# A minibinder on the helical face of an AcrR regulator

A phenylalanine flanked by leucine, isoleucine and valine side chains marks this site on an AcrR family transcriptional regulator from Actinomycetes. Histidines and charged residues lie around it, and a 77-residue, three-helix minibinder covers the patch.

Target: MAEEDRRVRRTRRTLHEALIELVLERGYERLTVQDILDRADVGRSTFYAHFRDKEALLLASFDDIRDRLREDIDAAPDRPATLLFEHAYQHQRVYRALCGRQGGSLVIQHVHGLIGDALREQLAVDGVPAEVVAEFHTSGILGLLVWWIDHDFCHGPEWLAGVYRRLAPSTMAS

Starting binder: SFDFGFDGFGFGGMSEEQMEKLFAKTEEMIADDPELQELLENAKELYEYSKKHPAFRHLSQLFIEFAFLKIAASRSQ

Folding the sequences together gives this model.
Amino acid sequence: MAEEDRRVRRTRRTLHEALIELVLERGYERLTVQDILDRADVGRSTFYAHFRDKEALLLASFDDIRDRLREDIDAAPDRPATLLFEHAYQHQRVYRALCGRQGGSLVIQHVHGLIGDALREQLAVDGVPAEVVAEFHTSGILGLLVWWIDHDFCHGPEWLAGVYRRLAPSTMAS
Amino acid sequence: SFDFGFDGFGFGGMSEEQMEKLFAKTEEMIADDPELQELLENAKELYEYSKKHPAFRHLSQLFIEFAFLKIAASRSQ
């Protein structure tokens, strides 16, 4: 079990590395599973044992990062908004390019899912499903982030975290 | 030698040497596109930041991956 698990992770890593290199070289739309097999030196049956198609392979890399990020948030459970705002402040050009008005909705949707999943475990309001509580807070945090990007990161991250805390008082699951 | 890689998947599983090779290869591919070059330089800065700031490591890795996906999407059009 542990040895098979290690082999599975190595195979997935090799396939993902091949995917990313090929996407950069040729673009995603023209890329075939056979191209990935050839680059990774992996058999067709082995690929399909792990992934249905190239889309599943691509999406799996985000699942792993999502799990790791959830662990980071769990280690600092009282500050998920603060962590995001501090990181964005330090990397303003990246956030403007990927999450700003020109960045498109895909990155925001993925970040939304990550924060929402983490907050579902931490927040509770009597009579409200945890999923709905998490959705409200996640949408609020990301709305503040997008507004902040559009206003040149004004006032700094501690101010923005303070705005969030005043607008959405903390609640804890028990 | 420093090994930023760990038992992760995707970019988080790449060694420092692998990431540096990926950055260099990507830079060659986009040499004639100043907007994509700027995004790549921002991703490199984020990568160096992540090595120094463990609390932001995985959030940084996520945005590096999104930067590469945006570069790839821009080249496909």

That phenylalanine is the target's Phe62, which faces binder helix 3. All structures and effects on binding here are computed predictions, not measurements. Each step modifies the working design, the best so far, and is compared with it.

## Helix 3 and its surroundings

Step 1, S60E, brings a large predicted loss. Binder Ser60 hydrogen-bonds to target His87, and with glutamate no reliable complex emerges. The longer, charged side chain probably cannot fit where the small hydroxyl does.

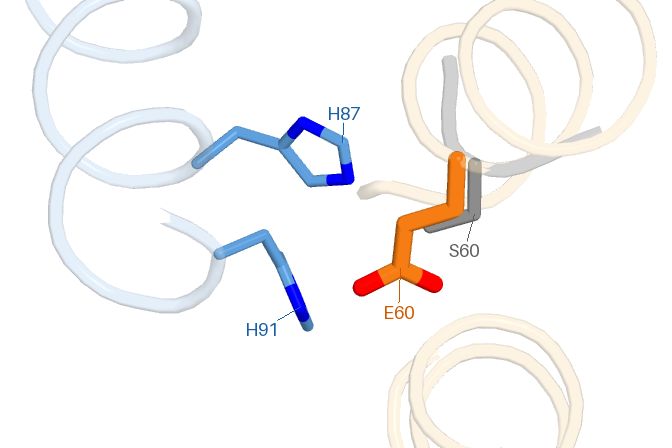
S60E overlaid on the earlier pose near target His87 and His91, with the old side chain gray, the new one orange and target residues blue. The close-ups each come from a single predicted structure, whose polar contacts are dashed; the text counts only contacts that most of the models share.

Step 2, F6Y+A55L+F66Y, scores far below the working design. Binder Phe6 and Ala55 are marginal loop positions, while Phe66 lies against target Phe62, Val107 and His110. A hydroxyl might be unwelcome in that largely nonpolar patch, but the docking is uncertain and no replacement is isolated.

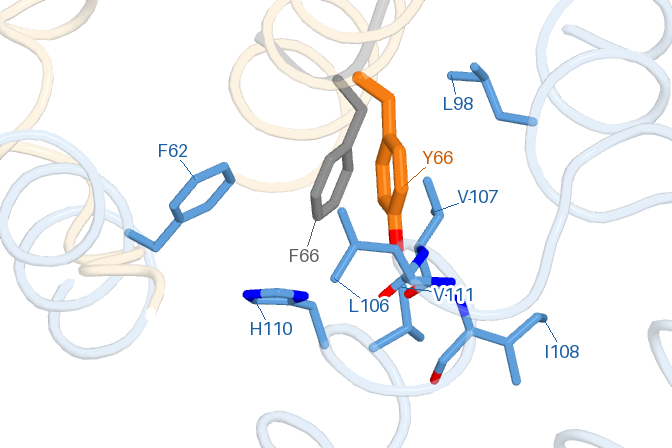
F66Y overlaid on the earlier pose, by target Phe62, Val107 and His110.

In step 3, L39F gives a large predicted loss. Leu39, in binder helix 2, only grazes target Ala97, yet the variant has no dependable placement. So light a contact does not explain this, though the ring may disturb the binder's own packing.

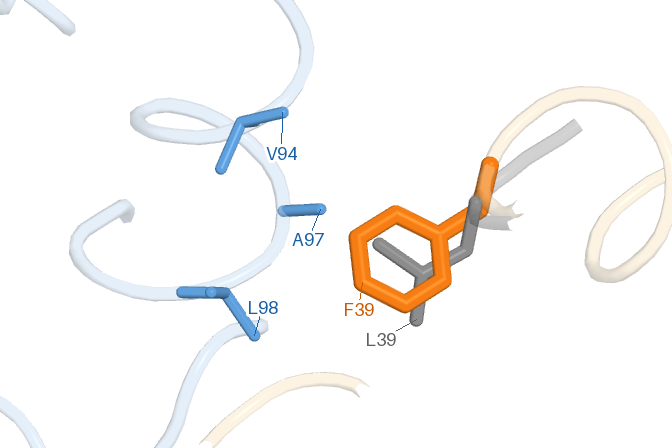
L39F overlaid on the earlier pose, by target Val94, Ala97 and Leu98.

A67V, step 4, also scores far below the working design. Binder Ala67 just brushes target Leu98, and branched valine leaves the docking unresolved, perhaps for lack of room.

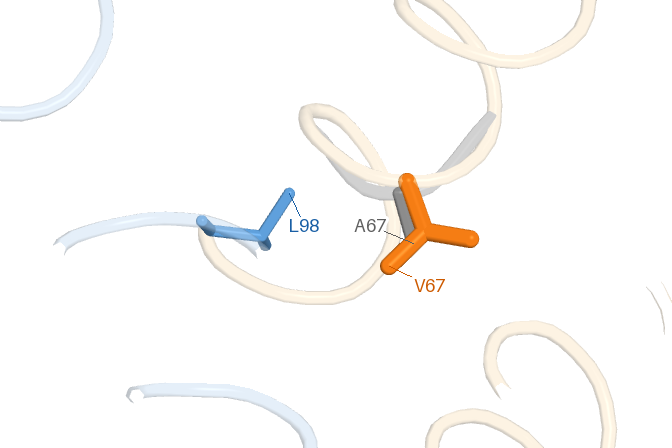
A67V overlaid on the earlier pose, by target Leu98.

Step 5, A67N, is another large predicted loss, again without a credible complex. Both nonpolar and polar replacements fare badly here, suggesting that alanine's small size or its preference for helices matters.

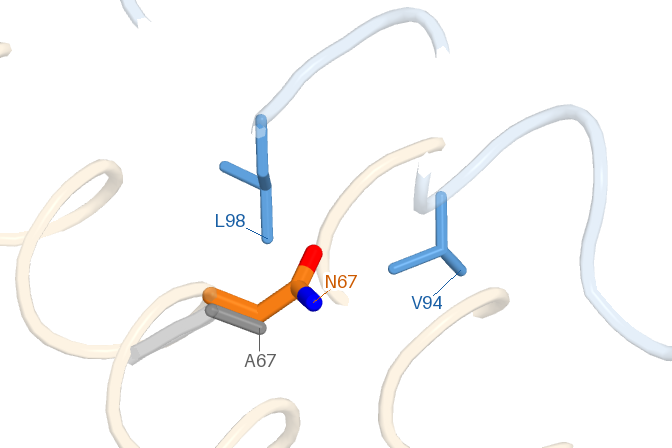
A67N beside target Val94 and Leu98.

With L69Y in step 6, the design scores far lower. Binder Leu69 rests on target Leu58 and Phe62. Tyrosine yields no settled pose, plausibly because a rigid, polar-tipped ring fits that greasy surface poorly.

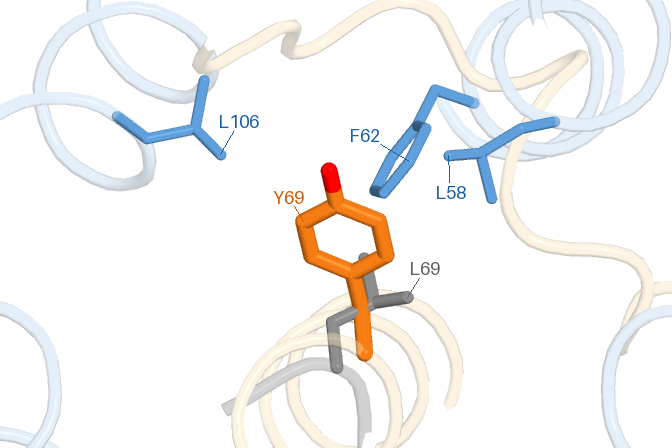
L69Y overlaid on the earlier pose, by target Leu58 and Phe62.

Step 7, L46I+H58K+S76R, produces a large predicted loss. In the working design, Leu46 meets target His91 and Ser76 skims target Tyr28. Binder His58 lies against target Arg68 and Leu69 and hydrogen-bonds to Asp72. Lysine could be repelled by Arg68, but with no trustworthy pose the blame cannot be divided.

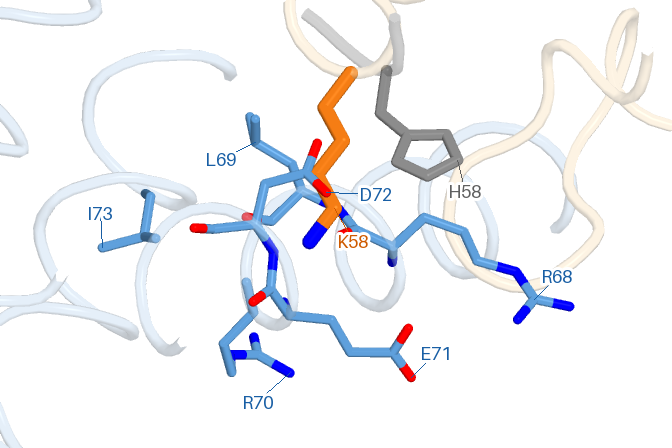
H58K overlaid on the earlier pose, by target Arg68, Leu69 and Asp72.

## The rim and the central patch

Step 8, S76D, brings a predicted gain. Where binder Ser76 hardly reaches target Tyr28, aspartate hydrogen-bonds to that residue's backbone. A carboxylate is a good acceptor for an exposed loop amide, so it may anchor the end of helix 3. Binder Gly13 also gains a backbone hydrogen bond to target Arg13. S76D enters the working design.

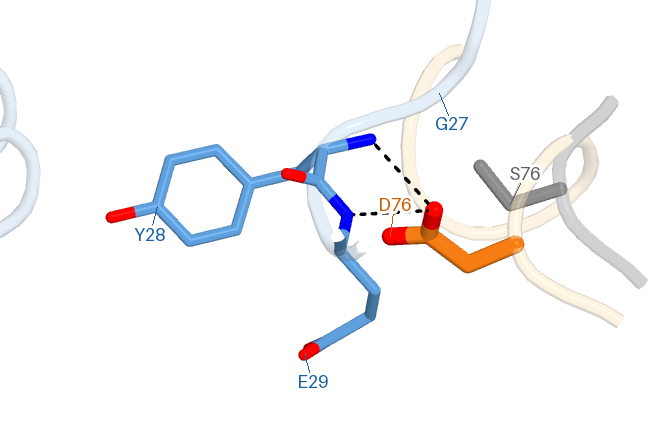
S76D beside target Gly27, Tyr28 and Glu29.

L59F, step 9, scores far below the updated design. Binder Leu59 nestles among target Leu69, Leu83, Leu84 and His87. Phenylalanine gives no reliable docking, which suggests that the pocket is already full.

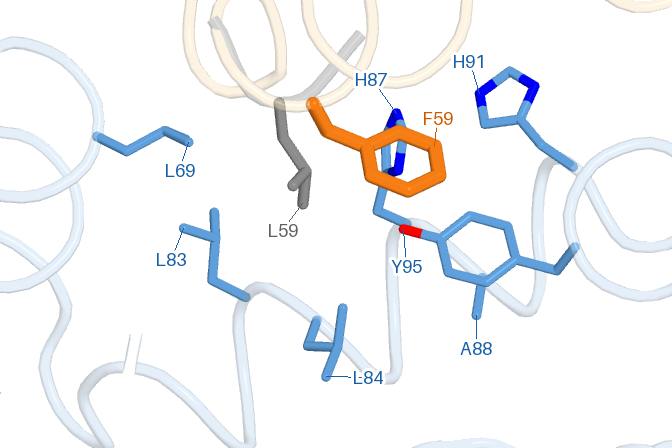
L59F overlaid on the earlier pose, by target Leu69, Leu83, Leu84 and His87.

For step 10, F9L+M29F+E65K, the result is a large predicted loss. Binder Phe9 covers target Arg12, His16, Ala60 and Ser61, while Met29 touches target Leu24 and Glu25. Binder Glu65 hydrogen-bonds to Ser61, and lysine cannot act as an acceptor in its place. The variant's placement is uncertain, and any of these changes could be responsible.

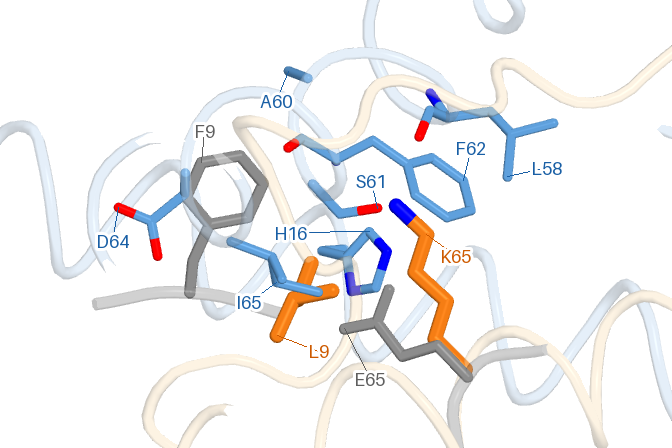
F9L and E65K overlaid on the earlier pose, by target His16, Ala60 and Ser61.

## Helix 2 and the neighbouring contacts

Step 11, K25R+Y49W+F66L, scores above the working design. Binder Arg25 keeps the salt bridge to target Glu25, and the lysine's close approach to the like-charged target Arg39 is gone. Binder Trp49 retains target Gln90 and His91 and adds His87, as its broader ring might allow. Binder Leu66 holds target Phe62 and Val107 but gives up His110 and Val111. All three replacements are carried forward, with their separate contributions unknown.

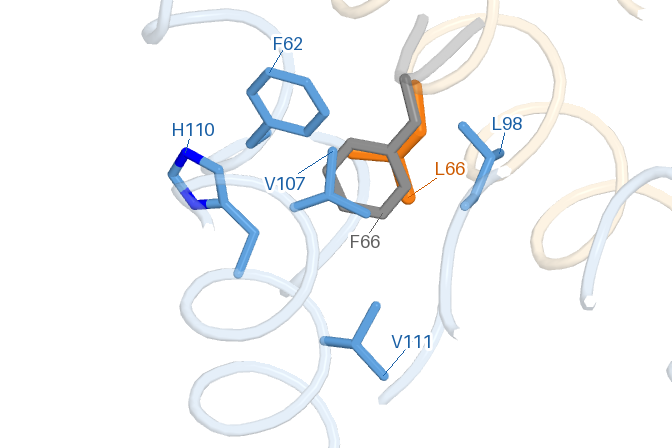
F66L beside target Phe62, Val107, His110 and Val111.

A43S in step 12 scores about level with the working design. Alanine and serine alike only graze target Val94, so the hydroxyl appears to find no partner there. A few contacts shift elsewhere, and the binder keeps Ala43.

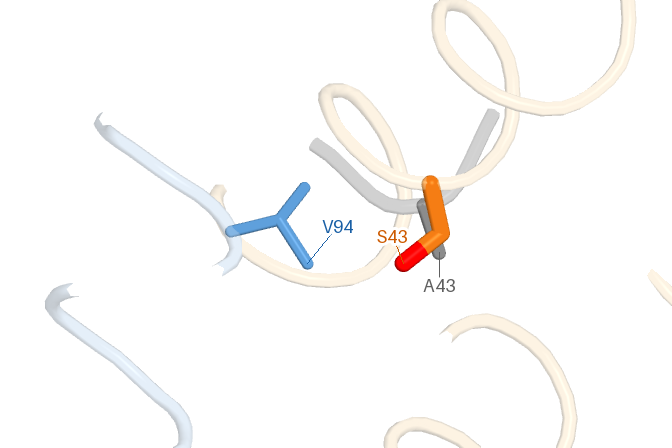
A43S beside target Val94.

Step 13, N42A, yields a predicted gain. Binder Asn42 hydrogen-bonds to target Arg93, whereas alanine simply lies against it. Elsewhere, binder Leu46 reaches target His87, Leu59 regains Leu83, and Lys70 settles on Ala97. A smaller, helix-favoring residue may let the surfaces close enough to outweigh the lost bond. N42A joins the working design.

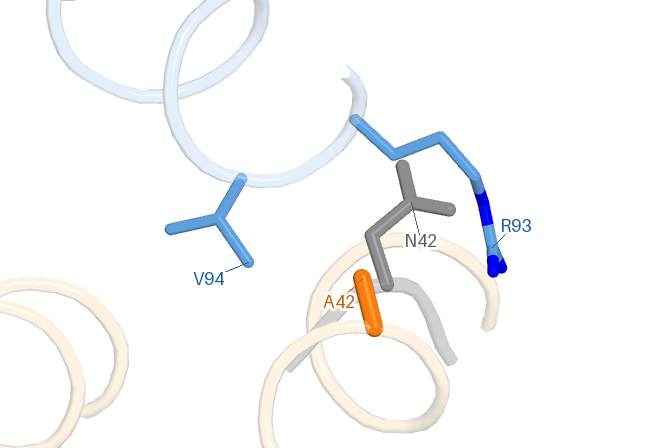
N42A beside target Arg93 and Val94.

## Along helix 3 and the histidine patch

Step 14, F68P, causes a large predicted loss. Binder Phe68 leans on target Leu24. Proline removes that ring and a backbone hydrogen-bond donor, probably distorting helix 3, and no convincing complex forms.

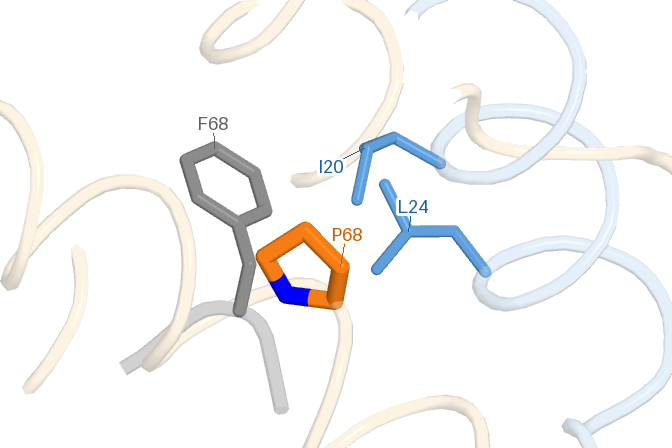
F68P overlaid on the earlier pose, by target Ile20 and Leu24.

In step 15, E35D+E41K+A55V scores below the working design. Binder position 35 loses its faint touch on target Gln102, position 41 now sets a positive charge near target Arg93, and position 55 slips off target Leu83. Binder Phe9, Leu59 and Arg75 also shed contacts. Repulsion and small shifts may add up, but no single cause is established.

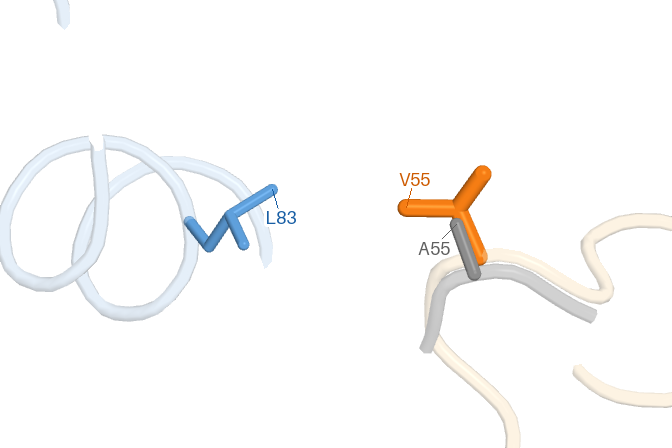
A55V beside target Leu83.

H58Q, step 16, is a predicted loss. Glutamine still lies against target Arg68 and Leu69 but lacks the histidine's packing and hydrogen bond with Asp72. The ring likely holds its donor in a position that the flexible amide does not reproduce.

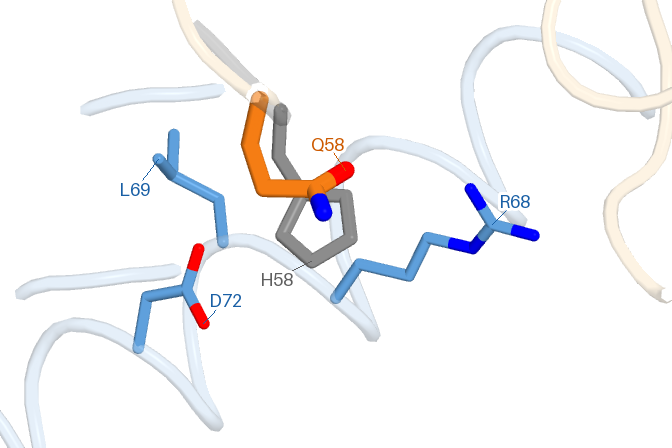
H58Q beside target Arg68, Leu69 and Asp72.

Step 17, F4D+W49N+L66A, scores far below the working design. Binder position 4 has no lasting target contact either way. Binder Asn49 hydrogen-bonds to target His91 but abandons His87 and Gln90. Binder Ala66 loses target Phe62 and His110, merely brushing Leu98 and Val107. The new hydrogen bond apparently cannot repay the lost packing, though the replacements are not separated.

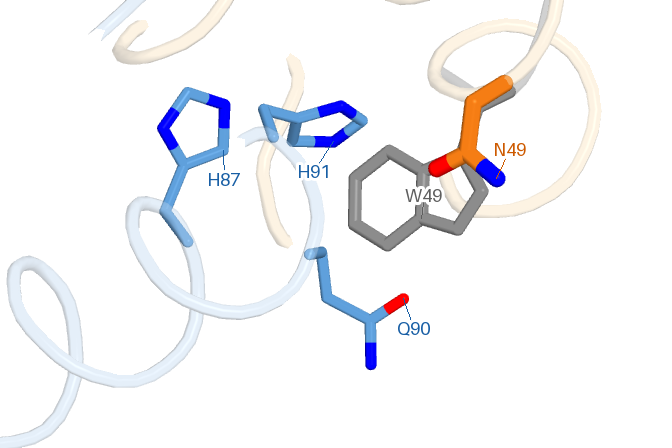
W49N beside target His87, Gln90 and His91.

## What the target wants

The best design comes from step 13 and carries K25R+N42A+Y49W+F66L+S76D. It scores far above the start, with a confidently modelled interface.

Final binder: SFDFGFDGFGFGGMSEEQMEKLFARTEEMIADDPELQELLEAAKELYEWSKKHPAFRHLSQLFIELAFLKIAASRDQ

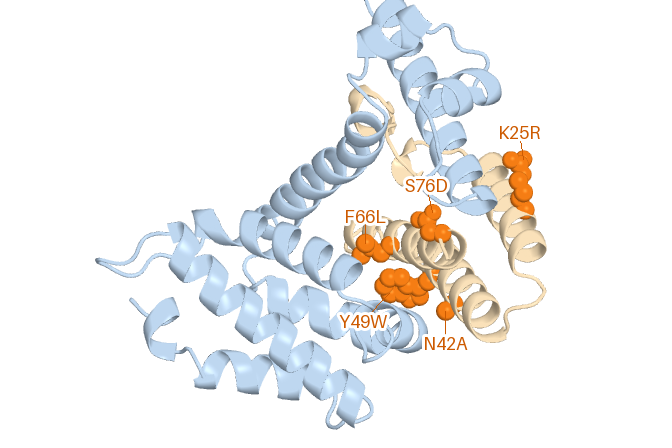
The whole final complex, with the target pale blue, the binder pale orange and side chains that differ from the start as orange spheres.

The predictions favor a closely fitted nonpolar face on binder helix 3. Leu59 fills the pocket by target Leu84, while Leu62 and Leu66 meet target Phe62. Phe63 covers target Val94 and Tyr95, and Phe68 covers Leu24. Binder positions 39, 59 and 69 prefer leucine to the aromatics tried, and position 67 prefers alanine. On helix 2, the favored design has a small Ala42 against target Arg93 and a broad Trp49 across His87, Gln90 and His91, although tryptophan's benefit is never isolated.

The favored polar contacts are short and well placed: binder His58 to target Asp72, Ser60 to His87, and Asp76 to the Tyr28 backbone. Binder Arg25 sits by target Glu21 and Glu25, pairing with Glu21 in the final model. The predictions argue against adding bulk at snug positions, putting proline in helix 3, and shrinking the side chains at 49 and 66 together.